Design review of a minibinder against a YdhG-like domain-containing protein

The site on this YdhG-like domain-containing protein, from unclassified Parcubacteria, posed a mixed chemical problem. Its strands presented aromatic side chains beside an arginine, while its loops combined hydrophobic residues with glycine-rich stretches of backbone. A binder had to cover the nonpolar surface without leaving polar groups short of partners.

Target: MAEPKTKVTKASVEKFLSGIKDAQKREDCTAISKMMEKAIKSKTEMWGASIVGFGRRTYTYANGKEGEWMVIGFAPRKQNIALYGLKVFTMTTAGLQEKKGENDFLLKLGKYKEGGGCLYINRLSDIDTKELEKITKLAVSRNK

Starting binder, 63 residues: DLSFIQNYPLILGVLLEKYDGESDVFKKFLKKVKKIDVDSPDAEKKFKKIFEEMLDELERRNQ

Structure prediction before any mutation:
């Protein structure tokens, strides 16, 4: 199933977070939001209906069209929490691959899964939040 | 060889996050990239064309 386009909206991040029904997920997302806000010290914005994004970066396609995306962010999902902007990607003739060592900082994070370009965690307590903070700061530094 | 591809890692990472769930489009793109003759003088031009085809398909599916 195709994902809908996600763009910055005027919706309130605070209202979105307070509206998360599951208390544990609300608590986890609030903690992640505070951590990411502190790491980047940039505007917090809703992207689409459910993605909380921090910062903006623009990119230009080969055909000259421009797009934008967040620097870092997260989205509560039904079964987990998606984390954005934390992985390093490398492209080779063998395809999109993570060269050995490029994402080794994730080895200390704890229990997470990967899919597409995102990381997924079930609960904040399944990972080391100090490591998440370090990884988040590294991601912000890479995007200066 | 394909050093020009190193200029695209940020963009590709963004697309993988933004279009999470479109794995078949990315798989098709990667298959085409693997067929590029790295020693061809046209390698970068071929990559750009394949990349643009992927972007057009992603945008078409996500209007």
């Amino acid at each position: 199933m195709a994902e809908p386009k996600t763009k910055v909206t005027k919706a309130s991040v605070e209202k979105f977070l307070s509206g998360i029904k599951d208390a544990q997920k609300r608590e986890d997302c609030t903690a992640i939001s505070k951590m990411m806000e502190k790491a980047i010290k940039s505007k917090t914005e809703m992207w689409g209906a459910s993605i909380v994004g921090f910062g903006r970066r623009t990119y230009t396609y080969a055909n000259g069209k421009e797009g934008e995306w967040m620097v870092i962010g997260f989205a509560p999902r039904k079964q987990n929490i998606a984390l954005y902007g934390l992985k390093v990607f490398t492209m080779t003739t063998a395809g999109l691959q993570e060269k050995k060592g490029e994402n080794d900082f994730l080895l200390k994070l704890g229990k997470y899964k990967e899919g597409g370009g995102c990381l997924y965690i079930n609960r904040l307590s399944d990972i080391d939040t100090k490591e998440l903070e370090k990884i988040t700061k590294l991601a912000v530094s890479r995007n200066k | 060889d394909l050093s020009f591809i190193q200029n695209y890692p940020l963009i590709l990472g963004v697309l993988l996050e933004k279009y999470d769930g479109e794995s078949d489009v990315f798989k098709k793109f990667l298959k085409k990239v693997k067929k590029i003759d790295v020693d061809s003088p046209d390698a970068e031009k071929k990559f750009k064309k394949i990349f643009e085809e992927m972007l057009d398909e992603l945008e078409r599916r996500n209007q």

All structures and outcomes here were computed, and none was confirmed by experiment. Each variant was built on and compared with the baseline, the best design up to that point.

Variant 1. With L30F, in the binder's second helix, predicted binding improved. The leucine had rested against target M91, G95 and L96, whereas the phenylalanine kept only L96, and binder I5 lost target M91. A larger nonpolar group may have suited this loop, but the contacts did not explain the gain. F30 was carried forward.

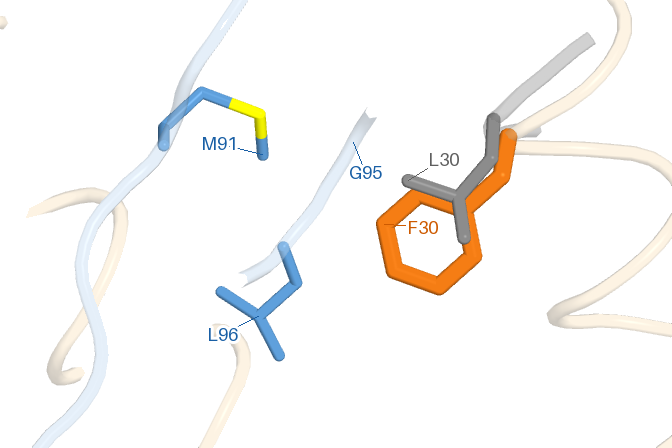
L30F beside target M91, G95 and L96, with the old side chain in gray, the new one in orange and the target's residues in blue. These views use one predicted model apiece and draw its polar contacts as dashes; the text follows the consensus of the predictions, so the two can differ.

Variant 2. When L12I was applied to the first helix, expected binding fell sharply. The leucine had lain against target M91, and the variant could not be placed reliably. Isoleucine branches closer to the backbone, which may have disturbed the helix or its fit. L12 stayed.

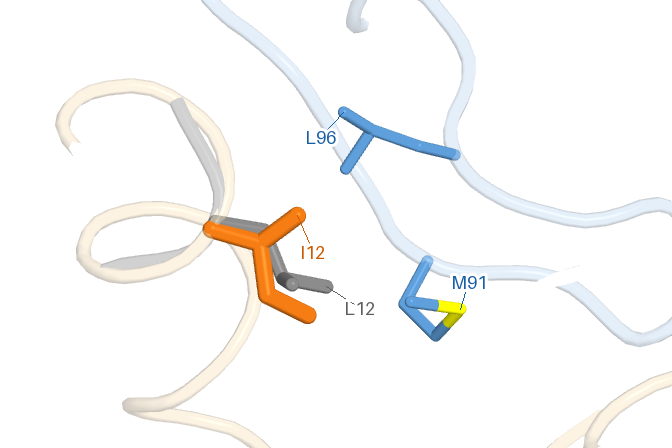
L12I laid onto the earlier design's pose, near target M91 and L96.

Variant 3. Carrying K18M in the first helix and E52D in the third, the binder formed a weaker predicted interaction than the baseline. Methionine kept the lysine's contacts with target T6 and W69 but could not make its hydrogen bonds to Y59 and the E68 backbone. At binder position 52, contact moved from target N63 to Y61, with a hydrogen bond to the A62 backbone. The binder shifted, and neither change could be blamed alone. Both were dropped.

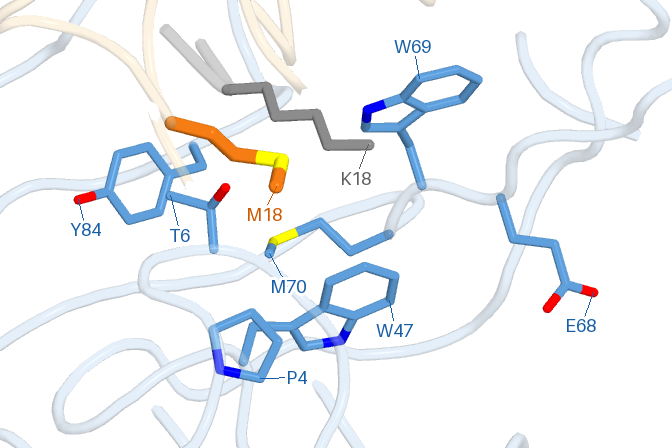
K18M among target P4, T6, E68 and W69.

Variant 4. The combination of L16Y, F51Y and L55I was classed as reducing predicted affinity. Binder L16, in the first helix, had touched target G116, while F51 and L55, in the third, had both met target Y61. No dependable arrangement emerged, so the effects of added bulk, hydroxyl groups and altered branching could not be separated. The baseline stood.

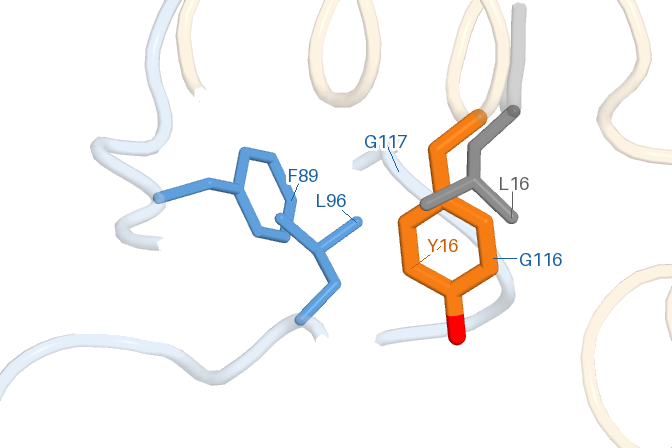
L16Y near target F89, L96, G116 and G117.

Variant 5. After P9Q and K18M, both in the first helix, computed affinity stood above the baseline. Glutamine kept the proline's contacts with target T90 and M91 and added hydrogen bonds to the backbone of F89 and M91. Methionine again gave up the lysine's hydrogen bonds but stayed on target W69, and binder L10 and I11 gained target Y59. The new bonds to the loop were a plausible source of the gain, though the pairing left that open. Both changes were kept.

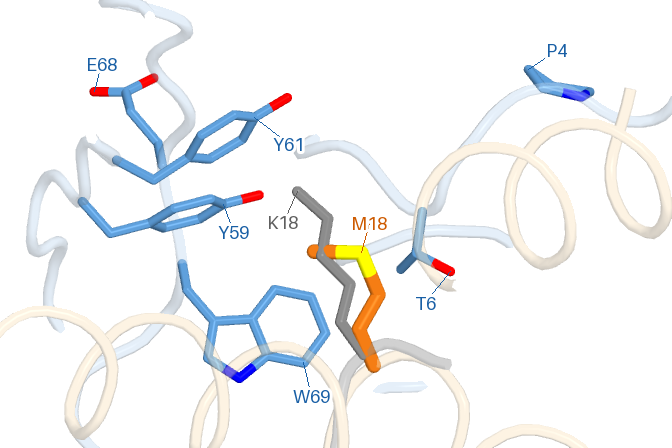
K18M with target T6, Y59, E68 and W69.

Variant 6. With V14R and L16F in the first helix, predicted binding worsened greatly. Binder V14 had sat against target Y59 and W69, and binder L16 against target L96 and G116. The variant had no credible placement. A long, charged arginine may have crowded the aromatic patch, or the phenylalanine the loops. Neither was retained.

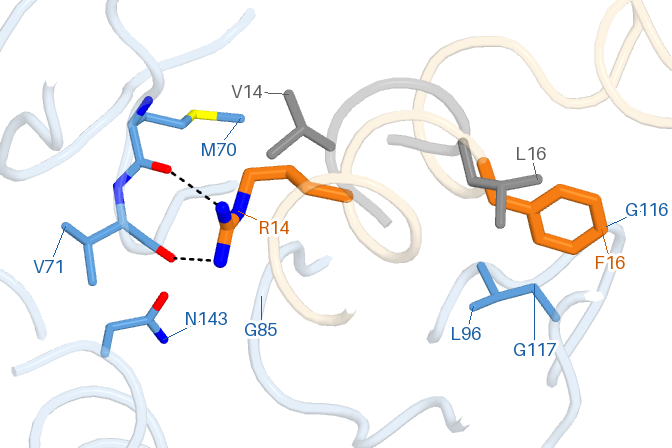
V14R and L16F near target G85, L96, G116 and G117.

Variant 7. Applying Y19K, in the loop after the first helix, sent expected binding steeply down. The tyrosine had only grazed target K5, too little to explain why the complex became uncertain. Repulsion between the lysines was possible, as was a role for the tyrosine in the binder's own fold. Y19 remained.

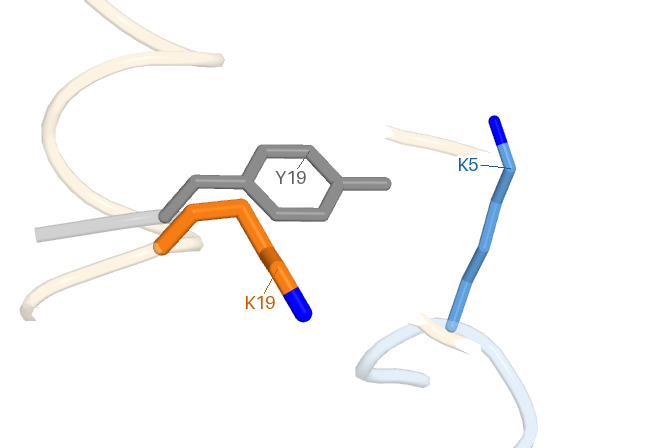
Y19K overlaid on the earlier design's pose, beside target K5.

Variant 8. With K34A in its second helix, the binder formed a modelled interaction that roughly matched the baseline's. The lysine had just brushed target T93. Alanine made a backbone-to-backbone hydrogen bond with that residue and touched target A94, suggesting that the long side chain had contributed little. The change was not adopted.

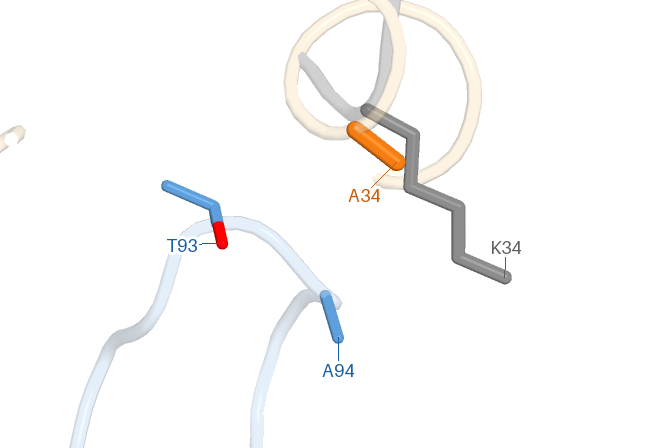
K34A beside target T93 and A94.

Variant 9. M18I, in the first helix, was predicted to be affinity-reducing. Isoleucine kept the methionine's contact with target W69 and added P4, while binder L12 gained target L96 and binder N62 a backbone hydrogen bond to target K5. These additions did not explain the loss, though an unbranched, flexible chain may have fitted better. M18 stayed.

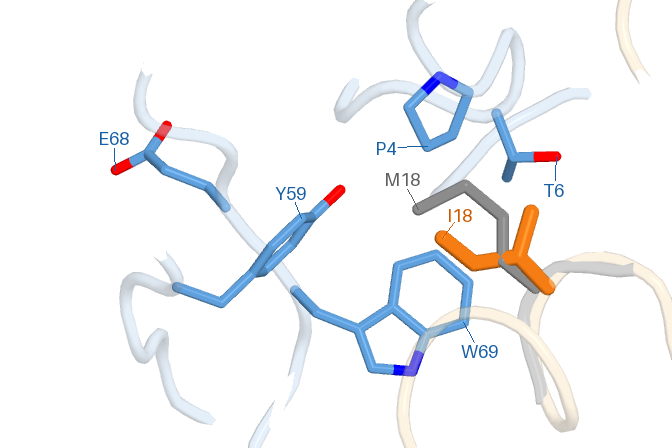
M18I near target P4, T6 and W69.

Variant 10. E17V, also in the first helix, left predicted affinity far below the baseline. The glutamate had hydrogen-bonded to target W69 and the G85 backbone while lying against W69, Y84, G117 and C118. Valine had neither the reach nor the oxygen atoms for that role, which probably explained why no reliable complex was found. E17 was retained.

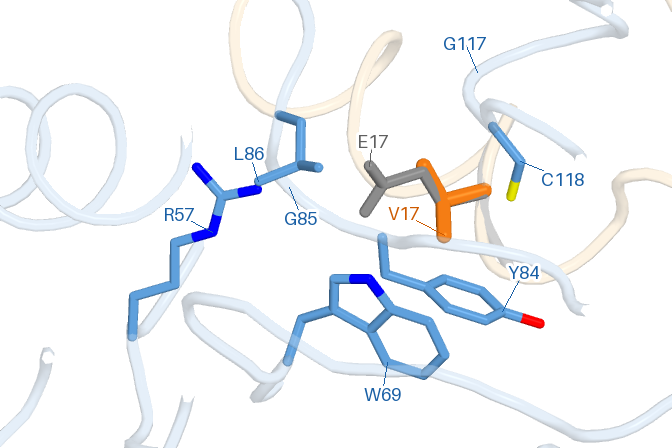
E17V set onto the earlier design's pose, among target W69, Y84, G85, G117 and C118.

Variant 11. With L16M, S23E and K34A, predicted binding held about steady. Methionine kept the leucine's contacts with target L96 and G116 and added a backbone-to-backbone hydrogen bond with G117. In the second helix, binder E23 skimmed target G115 and G116, where serine had made no lasting contact, and binder position 34 remained marginal to target T93. None of the changes was carried forward.

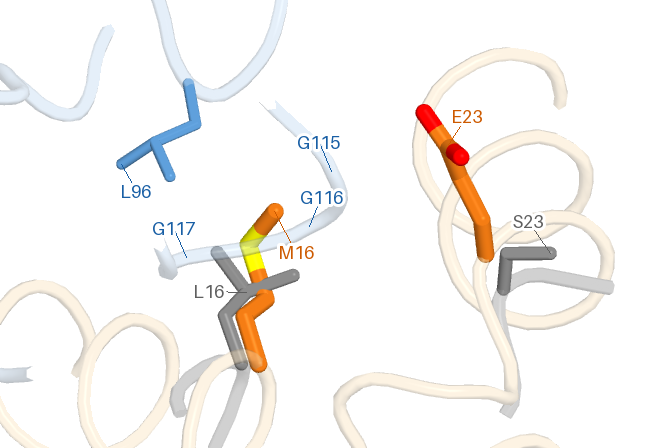
L16M and S23E near target L96, G115, G116 and G117.

Variant 12. When Q9I was introduced into the first helix, expected binding dropped a long way. Isoleucine still touched target M91 but lost T90 and the hydrogen bonds to the F89 and M91 backbone. The binder moved, with its L10 leaving target Y59 and its I11 leaving target Y61. This single change supported the inference that glutamine's amide helped fix the helix against the loop. Q9 stayed.

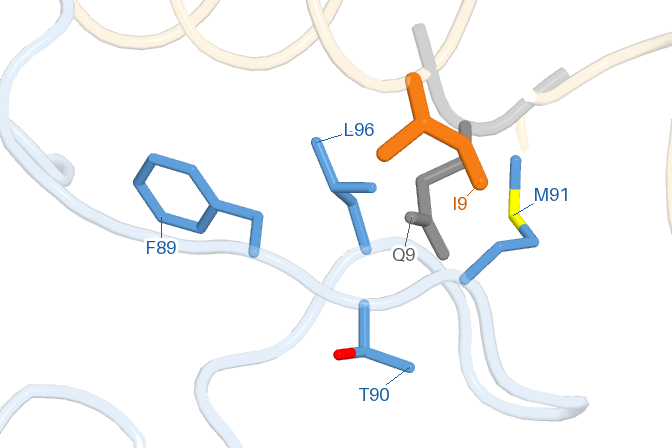
Q9I beside target F89, T90, M91 and L96.

Variant 13. Bearing E17Y, the binder made a much weaker predicted interaction than the baseline. No trustworthy structure showed a replacement for the glutamate's bonds to target W69 and G85. Tyrosine offered length and a hydroxyl, but like valine it lacked a carboxylate, suggesting that this pocket needed the glutamate's particular shape and chemistry. E17 again remained.

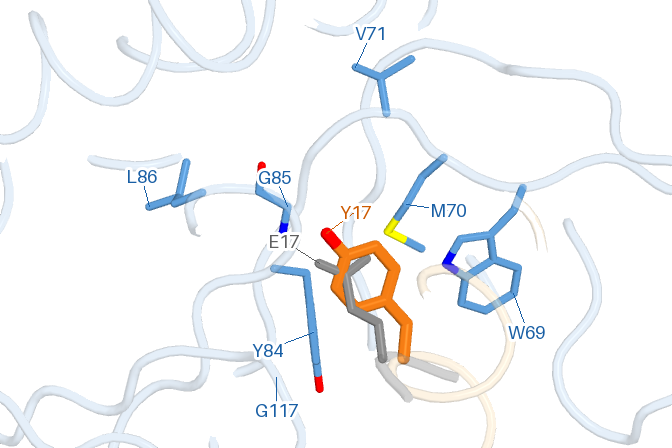
E17Y among target W69, Y84, G85 and G117.

Variant 14. Y19W and Q63Y together were classed as strongly reducing computed affinity. Binder Y19 had lightly touched target K5, and the terminal Q63 had no steady partner. The variant could not be positioned with confidence, and those sparse contacts did not say why. Both replacements of Y19 had now fared badly, although Q63Y may have contributed here. The baseline was unchanged.

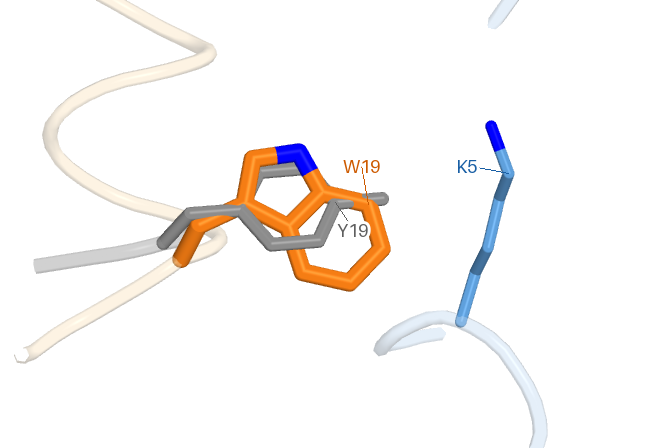
Y19W laid onto the earlier design's pose, next to target K5.

Variant 15. After G13Q, L16M and E59I, predicted affinity rose above the baseline. In the first helix, glutamine just reached target R57 and K87, where glycine had no steady contact. Methionine exchanged target L96 for F89, kept G116 and formed the backbone hydrogen bond with G117. In the third helix, isoleucine traded a salt bridge with target K65 for contact with A2 and E3. Replacing glycine may also have steadied the first helix. The credit could not be divided, and all three were kept.

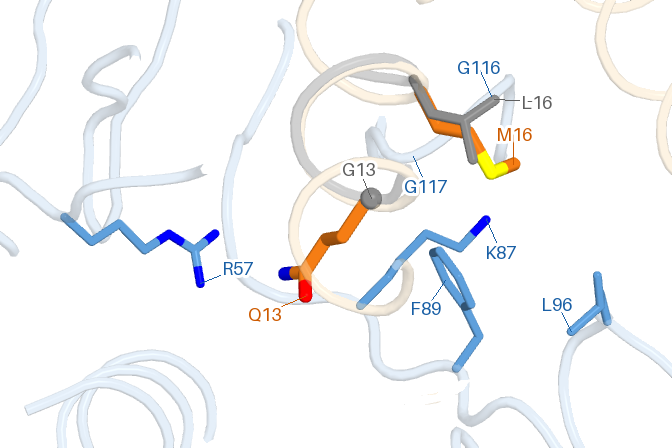
L16M and G13Q with target R57, K87, F89, L96 and G117.

Variant 16. With the reversions Q13G, M16L and M18K, predicted binding deteriorated badly. Glycine lost the light contact with target R57 and K87, and leucine returned to L96, giving up F89, G116 and the G117 bond. Lysine recovered its hydrogen bonds to target Y59 and E68, but the binder shifted and its L10 left target R57 and Y59. The recovered bonds evidently did not offset the combined losses. The reversions were discarded.

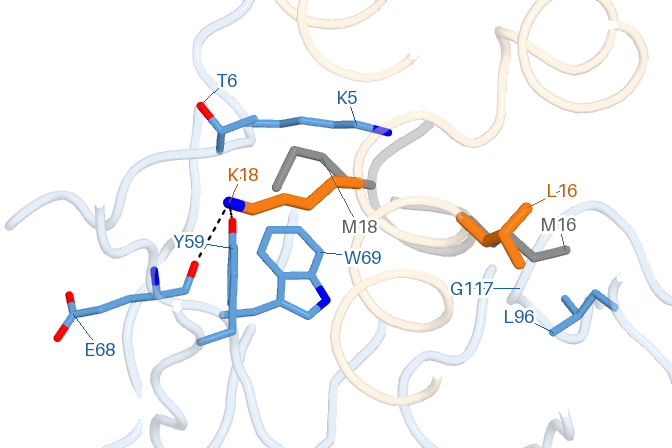
M18K and M16L near target Y59, E68, W69, L96 and G117.

Variant 17. When K34A was applied to this baseline, expected binding went up. Lysine had grazed target Q97, and alanine only brushed L96 and Q97. Elsewhere, binder Q13 gained a hydrogen bond to the target K87 backbone, binder M18 a backbone hydrogen bond to target K5, and binder F30 a contact with target M91. The benefit seemed indirect and dependent on context, since the same change had been neutral in variant 8. A34 was adopted.

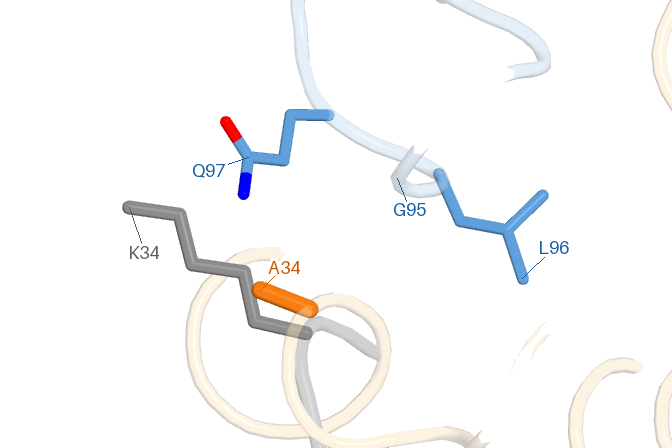
K34A beside target G95, L96 and Q97.

Variant 18. Carrying M16L, the binder formed a weaker predicted interaction than the baseline. Leucine kept the backbone hydrogen bond with target G117 but lay against L96 and G116 instead of F89. Binder L12 and F30 also lost target F89. Methionine therefore appeared to support a nonpolar cluster around that ring, which it had not contacted in variant 11. M16 stayed.

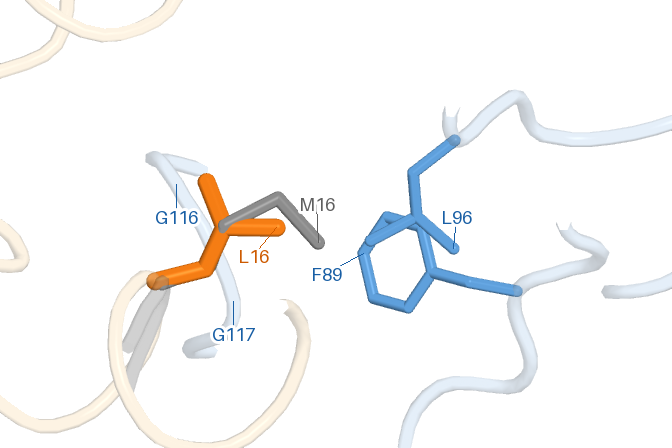
M16L among target F89, L96, G116 and G117.

The best design was variant 17, which carried P9Q, G13Q, L16M, K18M, L30F, K34A and E59I. Its predicted binding was far better than the starting binder's, and its interface was modelled with confidence.

Final binder: DLSFIQNYQLILQVLMEMYDGESDVFKKFFKKVAKIDVDSPDAEKKFKKIFEEMLDELIRRNQ

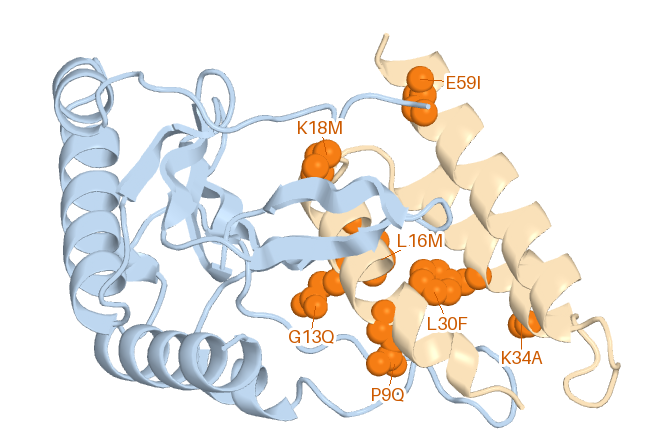
The whole final complex, with the target in pale blue, the binder in pale orange and the side chains that differ from the start as orange spheres.

The predictions favored a binder whose first helix carried most of the interface, with polar anchors set among nonpolar side chains. The best-supported anchors were glutamate at binder position 17, bonded to target W69 and G85, and glutamine at binder position 9, bonded to the target M91 backbone. Binder Q13 added a bond to target K87 and binder D20 a salt bridge with target R77, though neither was tested alone.

Nonpolar packing was favored around target F89, from binder L12, M16 and F30, and across target Y59, Y61 and W69, from binder L10, I11, V14, M18 and L55. The binder also did best with tyrosine kept at 19 and, in the final setting, alanine at 34. The predictions argued against isoleucine at binder positions 9, 12 and 18, valine or tyrosine at 17, and lysine at 19. Arginine at 14 and aromatic rings at 16 also looked risky, but were tried only alongside other changes.